Biochemist: Which surface of the target does this nanobody cover?

Structural biologist: The target is an anti-anti-sigma factor from Nonomuraea solani, possibly just one domain of it. The nanobody covers a strand near the N-terminus, a neighboring helix and nearby loops. Every structure and binding effect here is computed, and none is measured.

Biochemist: These are the sequences, numbered sequentially along each chain, without an antibody numbering scheme.

Target: MYGRHPPLTDVTLVPHPLGLKVTGEIDYANRHVLAGALDQALQTGKQDLRLDLSGLTFIDVAGMRVIVAGAGRLPQGRRLILAPVSPQARRLLTLTGWRHASGLHMP

Starting nanobody: QVQLVESGGGLVQAGGSLRLSCAASGFTFNPLIIAWYRQAPGKEREWVAAIFVLIGDIKYADSVKGRFTISRDNAKNTVYLQMNSLKPEDTAVYYCYVSGRRSYWGQGTQVTVSA

Computed backbone of the complex, before any changes:
Amino acid sequence: MYGRHPPLTDVTLVPHPLGLKVTGEIDYANRHVLAGALDQALQTGKQDLRLDLSGLTFIDVAGMRVIVAGAGRLPQGRRLILAPVSPQARRLLTLTGWRHASGLHMP
Amino acid sequence: QVQLVESGGGLVQAGGSLRLSCAASGFTFNPLIIAWYRQAPGKEREWVAAIFVLIGDIKYADSVKGRFTISRDNAKNTVYLQMNSLKPEDTAVYYCYVSGRRSYWGQGTQVTVSA
């Protein structure tokens, strides 16, 4: 309880293969940082983007919508690859039906 | 190797202003995201403002729009947060955050706004 960690939300660039790593929690307080990071990644190169969600401990529906909308905005021939996903993120994608959203790939 | 040092915090009356600084040092400082976060007592840390360096976009949390301005001085490797029209609700520890291939957090600077 005491000794809580500093802010858990972190978004970093992964260069090979190109992607982002997200750790911590995504909610109202920080989803704009995720959205901006995705916007920047869309402007980098022509390859598929990888989003590593293995360290994501929580994401709400609005946060997942940011990711799904980002995938839908990728140029033709590019995918947003969610690999790995946390169990919570996988459950949410299944419940919303977004597992198969345009531009999104879950290996 | 990259270090972030915040300064400029303190005690201020409601309606007042403070300017926070975040000095970055290190040989390979090439950020993609520059942000300020804050954490009030008993609350989770929340995003306040960000610069998305590659696209040149600046975003603010709704609670600070029109009152806070994030900026940077590339020659000094310094990021600023100008805080105007301060409210007691702005009382928090303010943290500088920089991200690229790695991420870095400053140690924080206390801002206290009295009624």

The starting design is our baseline. What does mutating its CDR2 residue Phe52 to Tyr do?

Structural biologist: It brings a large predicted loss. Phe52 lies against Val33, Gly36 and Gln40 on the target helix, whereas the variant has no reliable pose. The added hydroxyl may be hard to accommodate on this close-fitting, largely nonpolar patch.

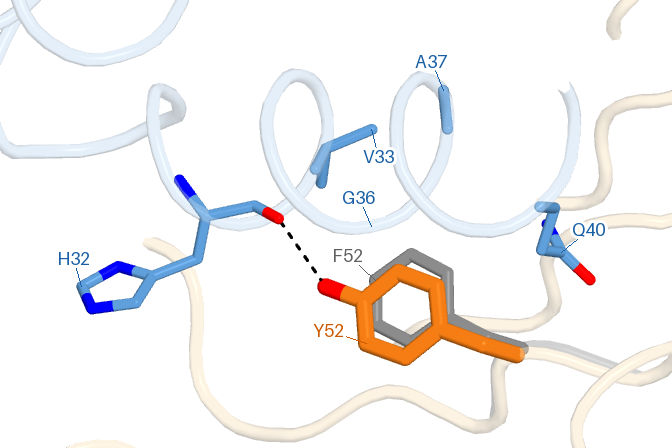
Phe52 to Tyr beside target Val33, Gly36 and Gln40, with the old side chain gray, the new one orange and target residues blue. Each close-up shows one of several predicted models, with close polar atoms joined by dashes; the text follows the consensus of the predictions, so the two can differ.

Biochemist: And Gly100 to Gln, in CDR3?

Structural biologist: Another large predicted loss. Gly100 makes a backbone-to-backbone hydrogen bond with target Leu13; with Gln, the nanobody cannot be placed confidently. A long side chain might disturb the loop's shape, though the contacts don't establish that.

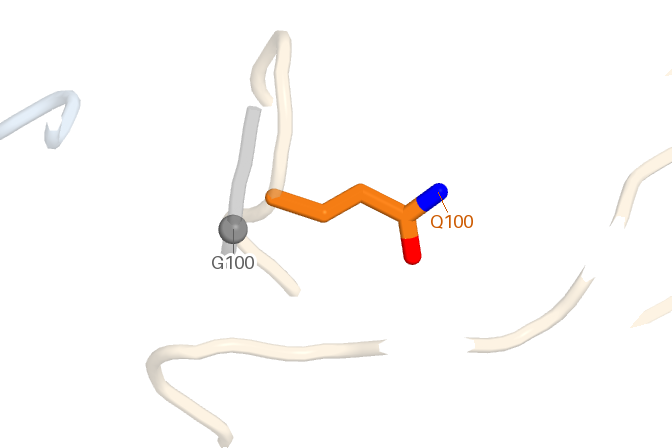
Gly100 to Gln, with no target residue close enough to draw.

Biochemist: What about combining Phe52 to Thr, Gly100 to Phe and Ser103 to Asn?

Structural biologist: The predicted loss is large, and the pose is uncertain. The variant removes the ring from the helix, puts bulk at position 100 and replaces the serine that hydrogen-bonds to target Asp10. Any of these could contribute.

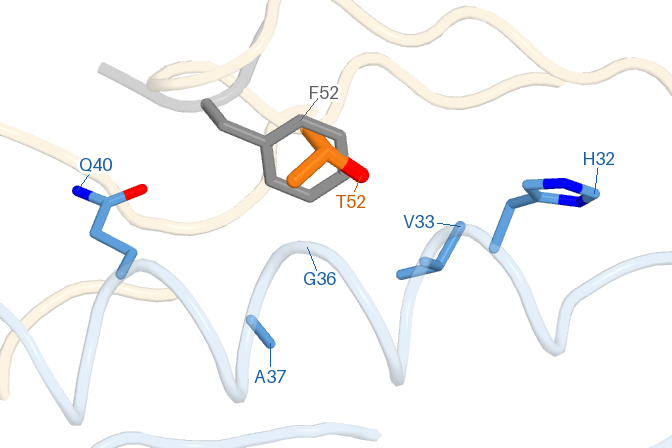
Phe52 to Thr near target Val33, Gly36 and Gln40.

Biochemist: How does Tyr97 to Lys fare in CDR3?

Structural biologist: It gives a large predicted loss, with no dependable pose. Tyr97 hydrogen-bonds to the backbone of target Val11. Lysine can donate hydrogen bonds too, but a flexible, charged chain probably substitutes poorly for a rigid ring.

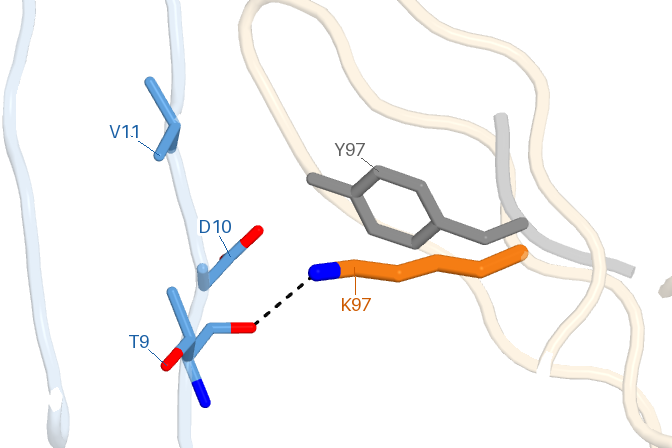
Tyr97 to Lys beside target Thr9, Asp10 and Val11.

Biochemist: Suppose we take Ile33 to Asp, Tyr97 to Asn and Ser99 to Asp.

Structural biologist: Again a large loss is predicted, and no clear pose emerges. All three original residues meet target Val11: Ile33, in CDR1, through packing, and the others through hydrogen bonds to its backbone. Acids plausibly suit neither that hydrophobic residue nor the adjacent Asp10.

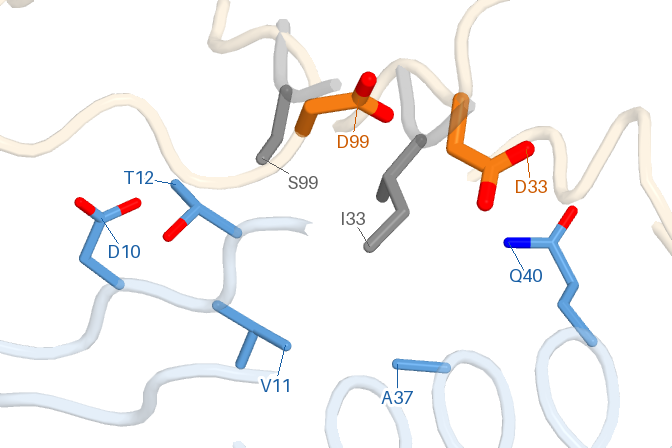
Ser99 to Asp and Ile33 to Asp, laid onto the baseline pose, near target Asp10, Val11 and Ala37.

Biochemist: And Leu32 to Arg, Ile33 to Thr and Ser99 to Asp?

Structural biologist: That is a large predicted loss, without a trustworthy pose. In the baseline, Leu32 rests on target Leu13 while its backbone hydrogen-bonds to target Gln40. Making this hydrophobic stretch of CDR1 polar may be costly, but Asp99 is also a suspect.

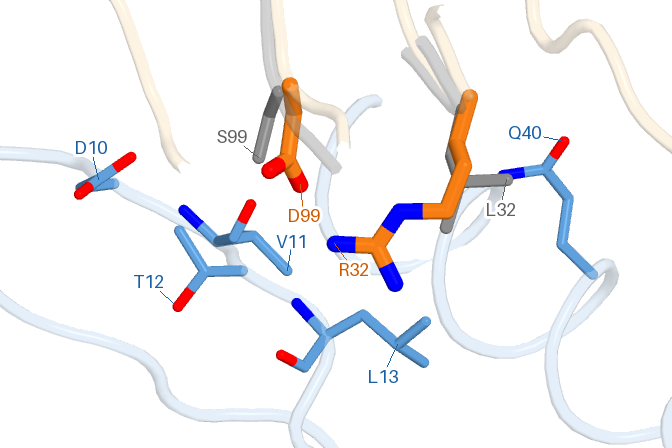
Leu32 to Arg and Ser99 to Asp, overlaid on the baseline pose, near target Asp10, Val11, Leu13 and Gln40.

Biochemist: What happens with Ile33 to Glu, Arg101 to Ser and Ser103 to Gly?

Structural biologist: A large predicted loss, with the placement unresolved. Charge replaces the hydrophobic contact with target Val11, the arginine lying on target Pro15 goes, and so does the hydroxyl that bonds to target Asp10. Their effects can't be separated.

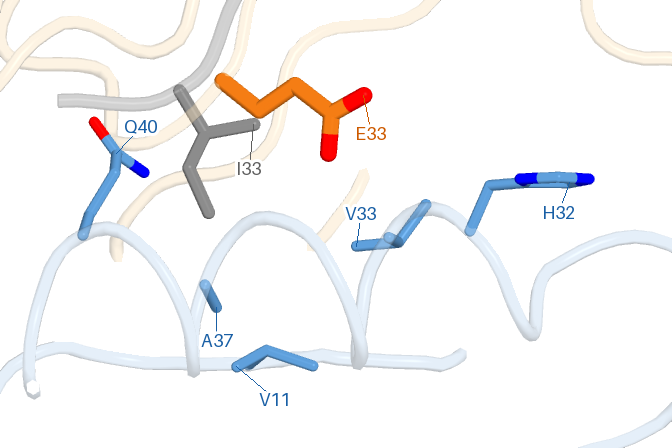
Ile33 to Glu among target Val11, Val33 and Ala37.

Biochemist: How about Leu32 to Pro, Ile55 to Phe and Tyr97 to Glu?

Structural biologist: This too comes out as a large predicted loss, lacking a credible pose. Proline could distort the backbone that bonds to target Gln40, Phe might crowd Ile55's place against target Gln40 and Gln43, and Glu removes Tyr97's hydrogen-bond donor.

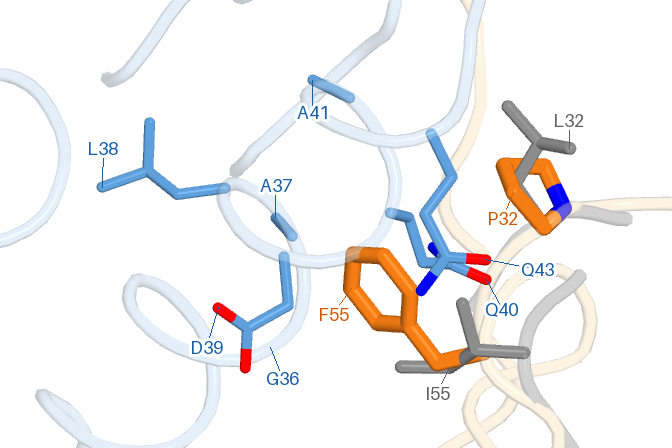
Ile55 to Phe and Leu32 to Pro, laid onto the baseline pose, with target Gly36, Asp39, Gln40 and Gln43.

Biochemist: What does Val53 to Pro do in CDR2?

Structural biologist: It yields a predicted gain and becomes the baseline. Val53's backbone hydrogen-bonds to target Gln40, whereas proline only grazes that residue. Meanwhile, the nanobody's Leu32 gains contacts with target Val11, Thr12 and Leu20, and framework Arg45 and Trp105 leave the target's N-terminal prolines. I infer that a stiffer loop seats Leu32 better, outweighing the lost bond.

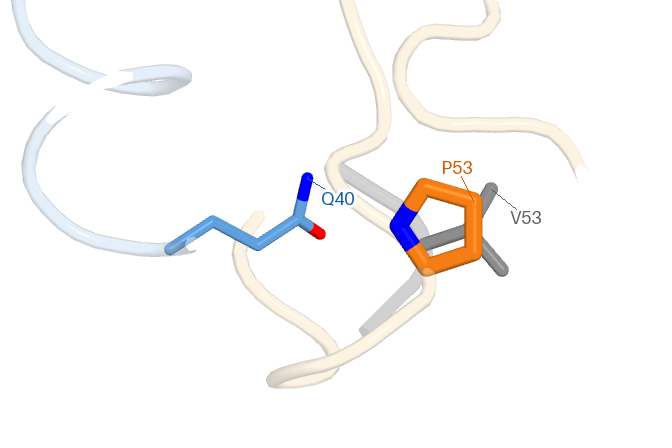
Val53 to Pro beside target Gln40.

Biochemist: On that baseline, what about Phe29 to Ser and Asn30 to Pro in CDR1, plus Arg101 to Thr?

Structural biologist: A predicted gain, and all three carry forward. Positions 29 and 30 make no steady target contact before or after, and Thr101 only brushes target Thr12, Leu13 and Pro15. The nanobody's Lys59 gains a contact with target His32, but Trp47 and Tyr97 lose their hydrogen bonds to the backbones of target Ala29 and Val11, respectively. The contacts don't explain the gain; loop shape might.

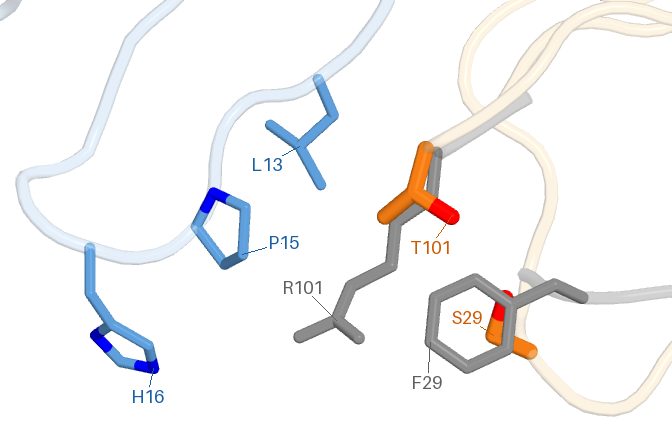
Arg101 to Thr and Phe29 to Ser, with target Leu13, Pro15 and His16.

Biochemist: And Pro30 to Asp, Pro53 back to Val, and Thr101 to Glu?

Structural biologist: Together they cause a large predicted loss. Val53 restores the backbone bond to target Gln40, Glu101 lies against target Pro15, and Asp30 makes no lasting contact. However, the nanobody's Leu32 shifts onto target Gln40 and off Val11, Thr12 and Leu13. That fits the idea that Pro53 helps seat Leu32, though the new acids may matter too.

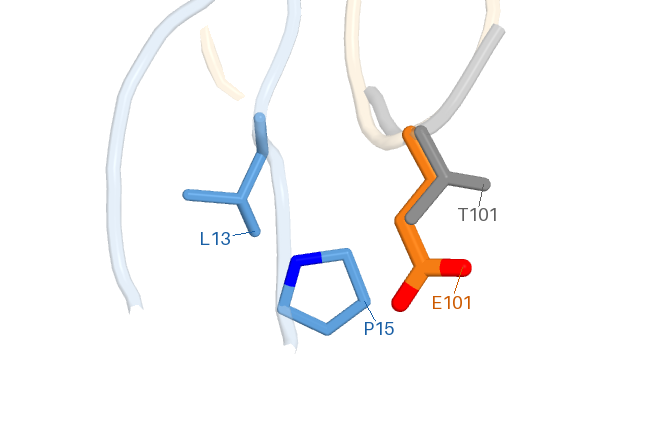
Thr101 to Glu near target Leu13 and Pro15.

Biochemist: What comes of Leu32 to Lys, Phe52 to Leu and Ser103 to Pro?

Structural biologist: The prediction is a large loss, with no settled pose. Lysine brings charge to Leu32's hydrophobic site, leucine offers the helix less surface than Phe52, and proline cannot make Ser103's hydrogen bond to target Asp10. None is isolated as the cause.

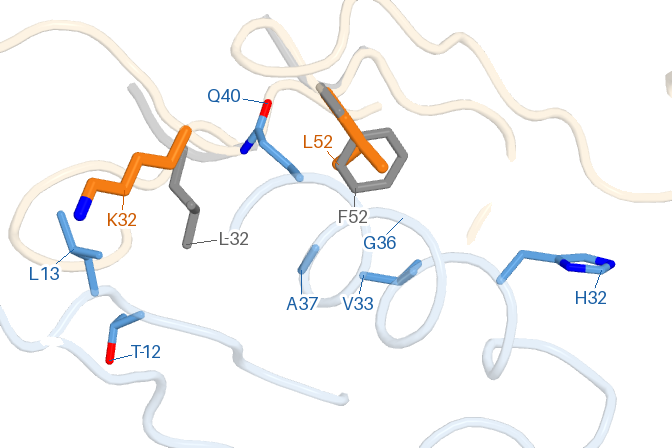
Phe52 to Leu and Leu32 to Lys, overlaid on the baseline pose, with target Leu13, Val33, Gly36 and Gln40.

Biochemist: And Ile33 to Val by itself?

Structural biologist: A predicted loss. Ile33 sits against target Val11 and Ala37, while the shorter valine only skims target Val33 and Ala37. The nanobody's Lys59 also loses touch with target Gly36. Isoleucine's extra carbon seems to help bridge strand and helix.

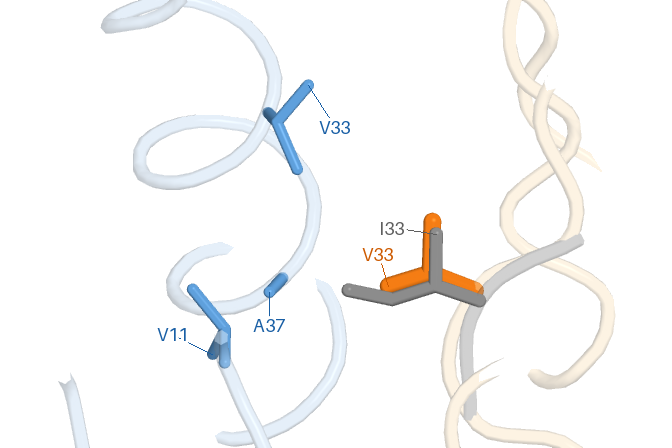
Ile33 to Val among target Val11, Val33 and Ala37.

Biochemist: What about Asp57 to Thr and Ile58 to Thr in CDR2, with Gly100 to Ser?

Structural biologist: This variant shows a predicted gain and becomes the baseline. Asp57 sits near target Asp39, so neutral threonine plausibly relieves repulsion, though the mutations aren't tested separately. Neither new threonine makes a steady target contact. Ser100 keeps the backbone bond to target Leu13, suggesting that a small side chain is tolerated there.

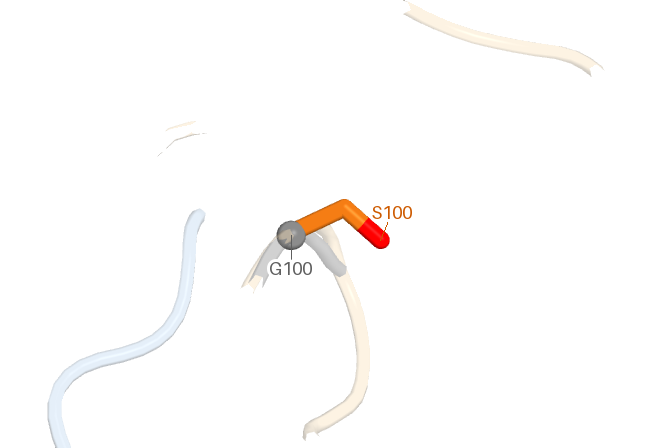
Gly100 to Ser, with no target residue near enough to show.

Biochemist: How do Leu54 to Thr, Thr101 to Leu and Ser103 to His fare?

Structural biologist: They give a predicted loss. Thr54 keeps Leu54's contacts with target Gln40 and adds target Thr44. Leu101 reaches target Leu13 as well as Pro15, and His103 still hydrogen-bonds to target Asp10. The nanobody's Lys59 leaves target Gly36, but contacts mostly grow, so they don't account for the result.

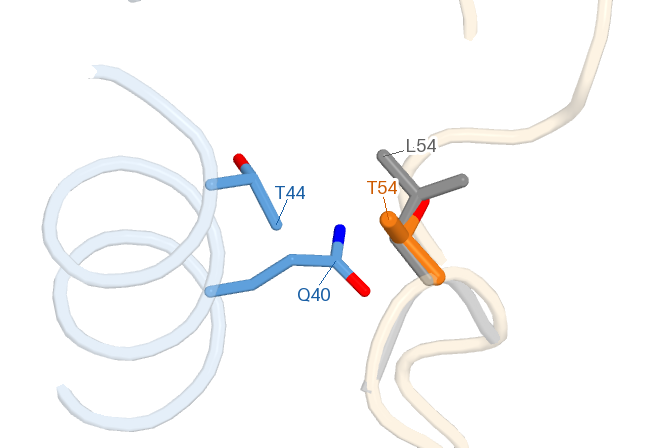
Leu54 to Thr beside target Gln40 and Thr44.

Biochemist: And Lys59 to Asn, Ser100 to Glu and Thr101 to Glu?

Structural biologist: The predicted loss is large. Lys59 lies along target His32 and Gly36, whereas Asn59 hydrogen-bonds to the His32 backbone, and framework Asp62 loses its bond to target Tyr28. Glu100 retains the backbone bond to target Leu13, and Glu101 still touches target Pro15. Lost helix packing or added negative charge could be responsible.

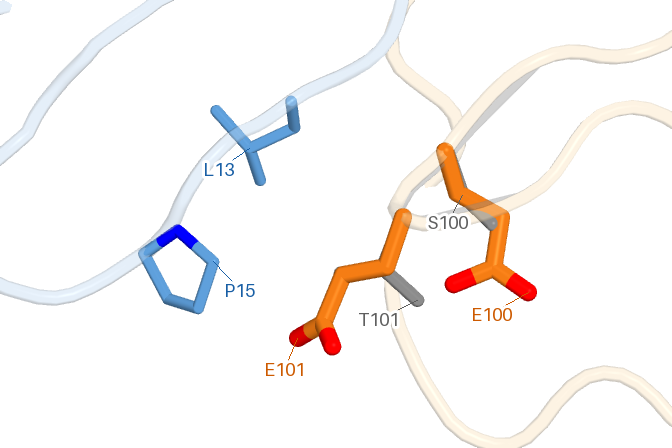
Thr101 to Glu and Ser100 to Glu near target Leu13 and Pro15.

Biochemist: Which design is best overall?

Structural biologist: The one carrying Phe29 to Ser, Asn30 to Pro, Val53 to Pro, Asp57 to Thr, Ile58 to Thr, Gly100 to Ser and Arg101 to Thr. It shows a large predicted gain over the start, with a confidently modelled interface.

Final nanobody: QVQLVESGGGLVQAGGSLRLSCAASGFTSPPLIIAWYRQAPGKEREWVAAIFPLIGTTKYADSVKGRFTISRDNAKNTVYLQMNSLKPEDTAVYYCYVSSTRSYWGQGTQVTVSA

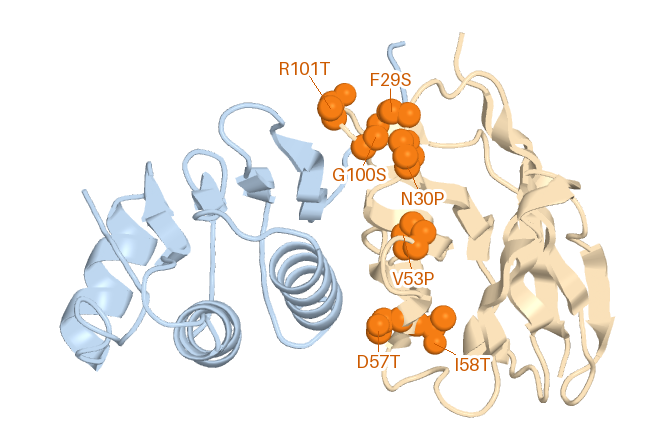
The whole final complex, with the target pale blue, the nanobody pale orange and side chains that differ from the start as orange spheres.

Biochemist: So what does this target want from a binder?

Structural biologist: The predictions favor hydrophobic Leu32 and Ile33 against the target strand around Val11, and an unsubstituted Phe52 ring on the helix. Pro53 appears to support that fit, while Leu54, Ile55 and Lys59 cover more of the helix.

In CDR3, they favor hydroxyl-bearing residues along the strand: Tyr97 and Ser103 bonding to target Asp10, and Ser99 to the backbone of target Val11. A small residue at position 100 pairs its backbone with target Leu13.

They disfavor shortening Ile33, adding a hydroxyl to Phe52, Lys at position 97 and long side chains at position 100. Less certainly, since these mutations come in groups, they argue against charge at positions 32 and 33, acids in CDR3, and an acid facing target Asp39.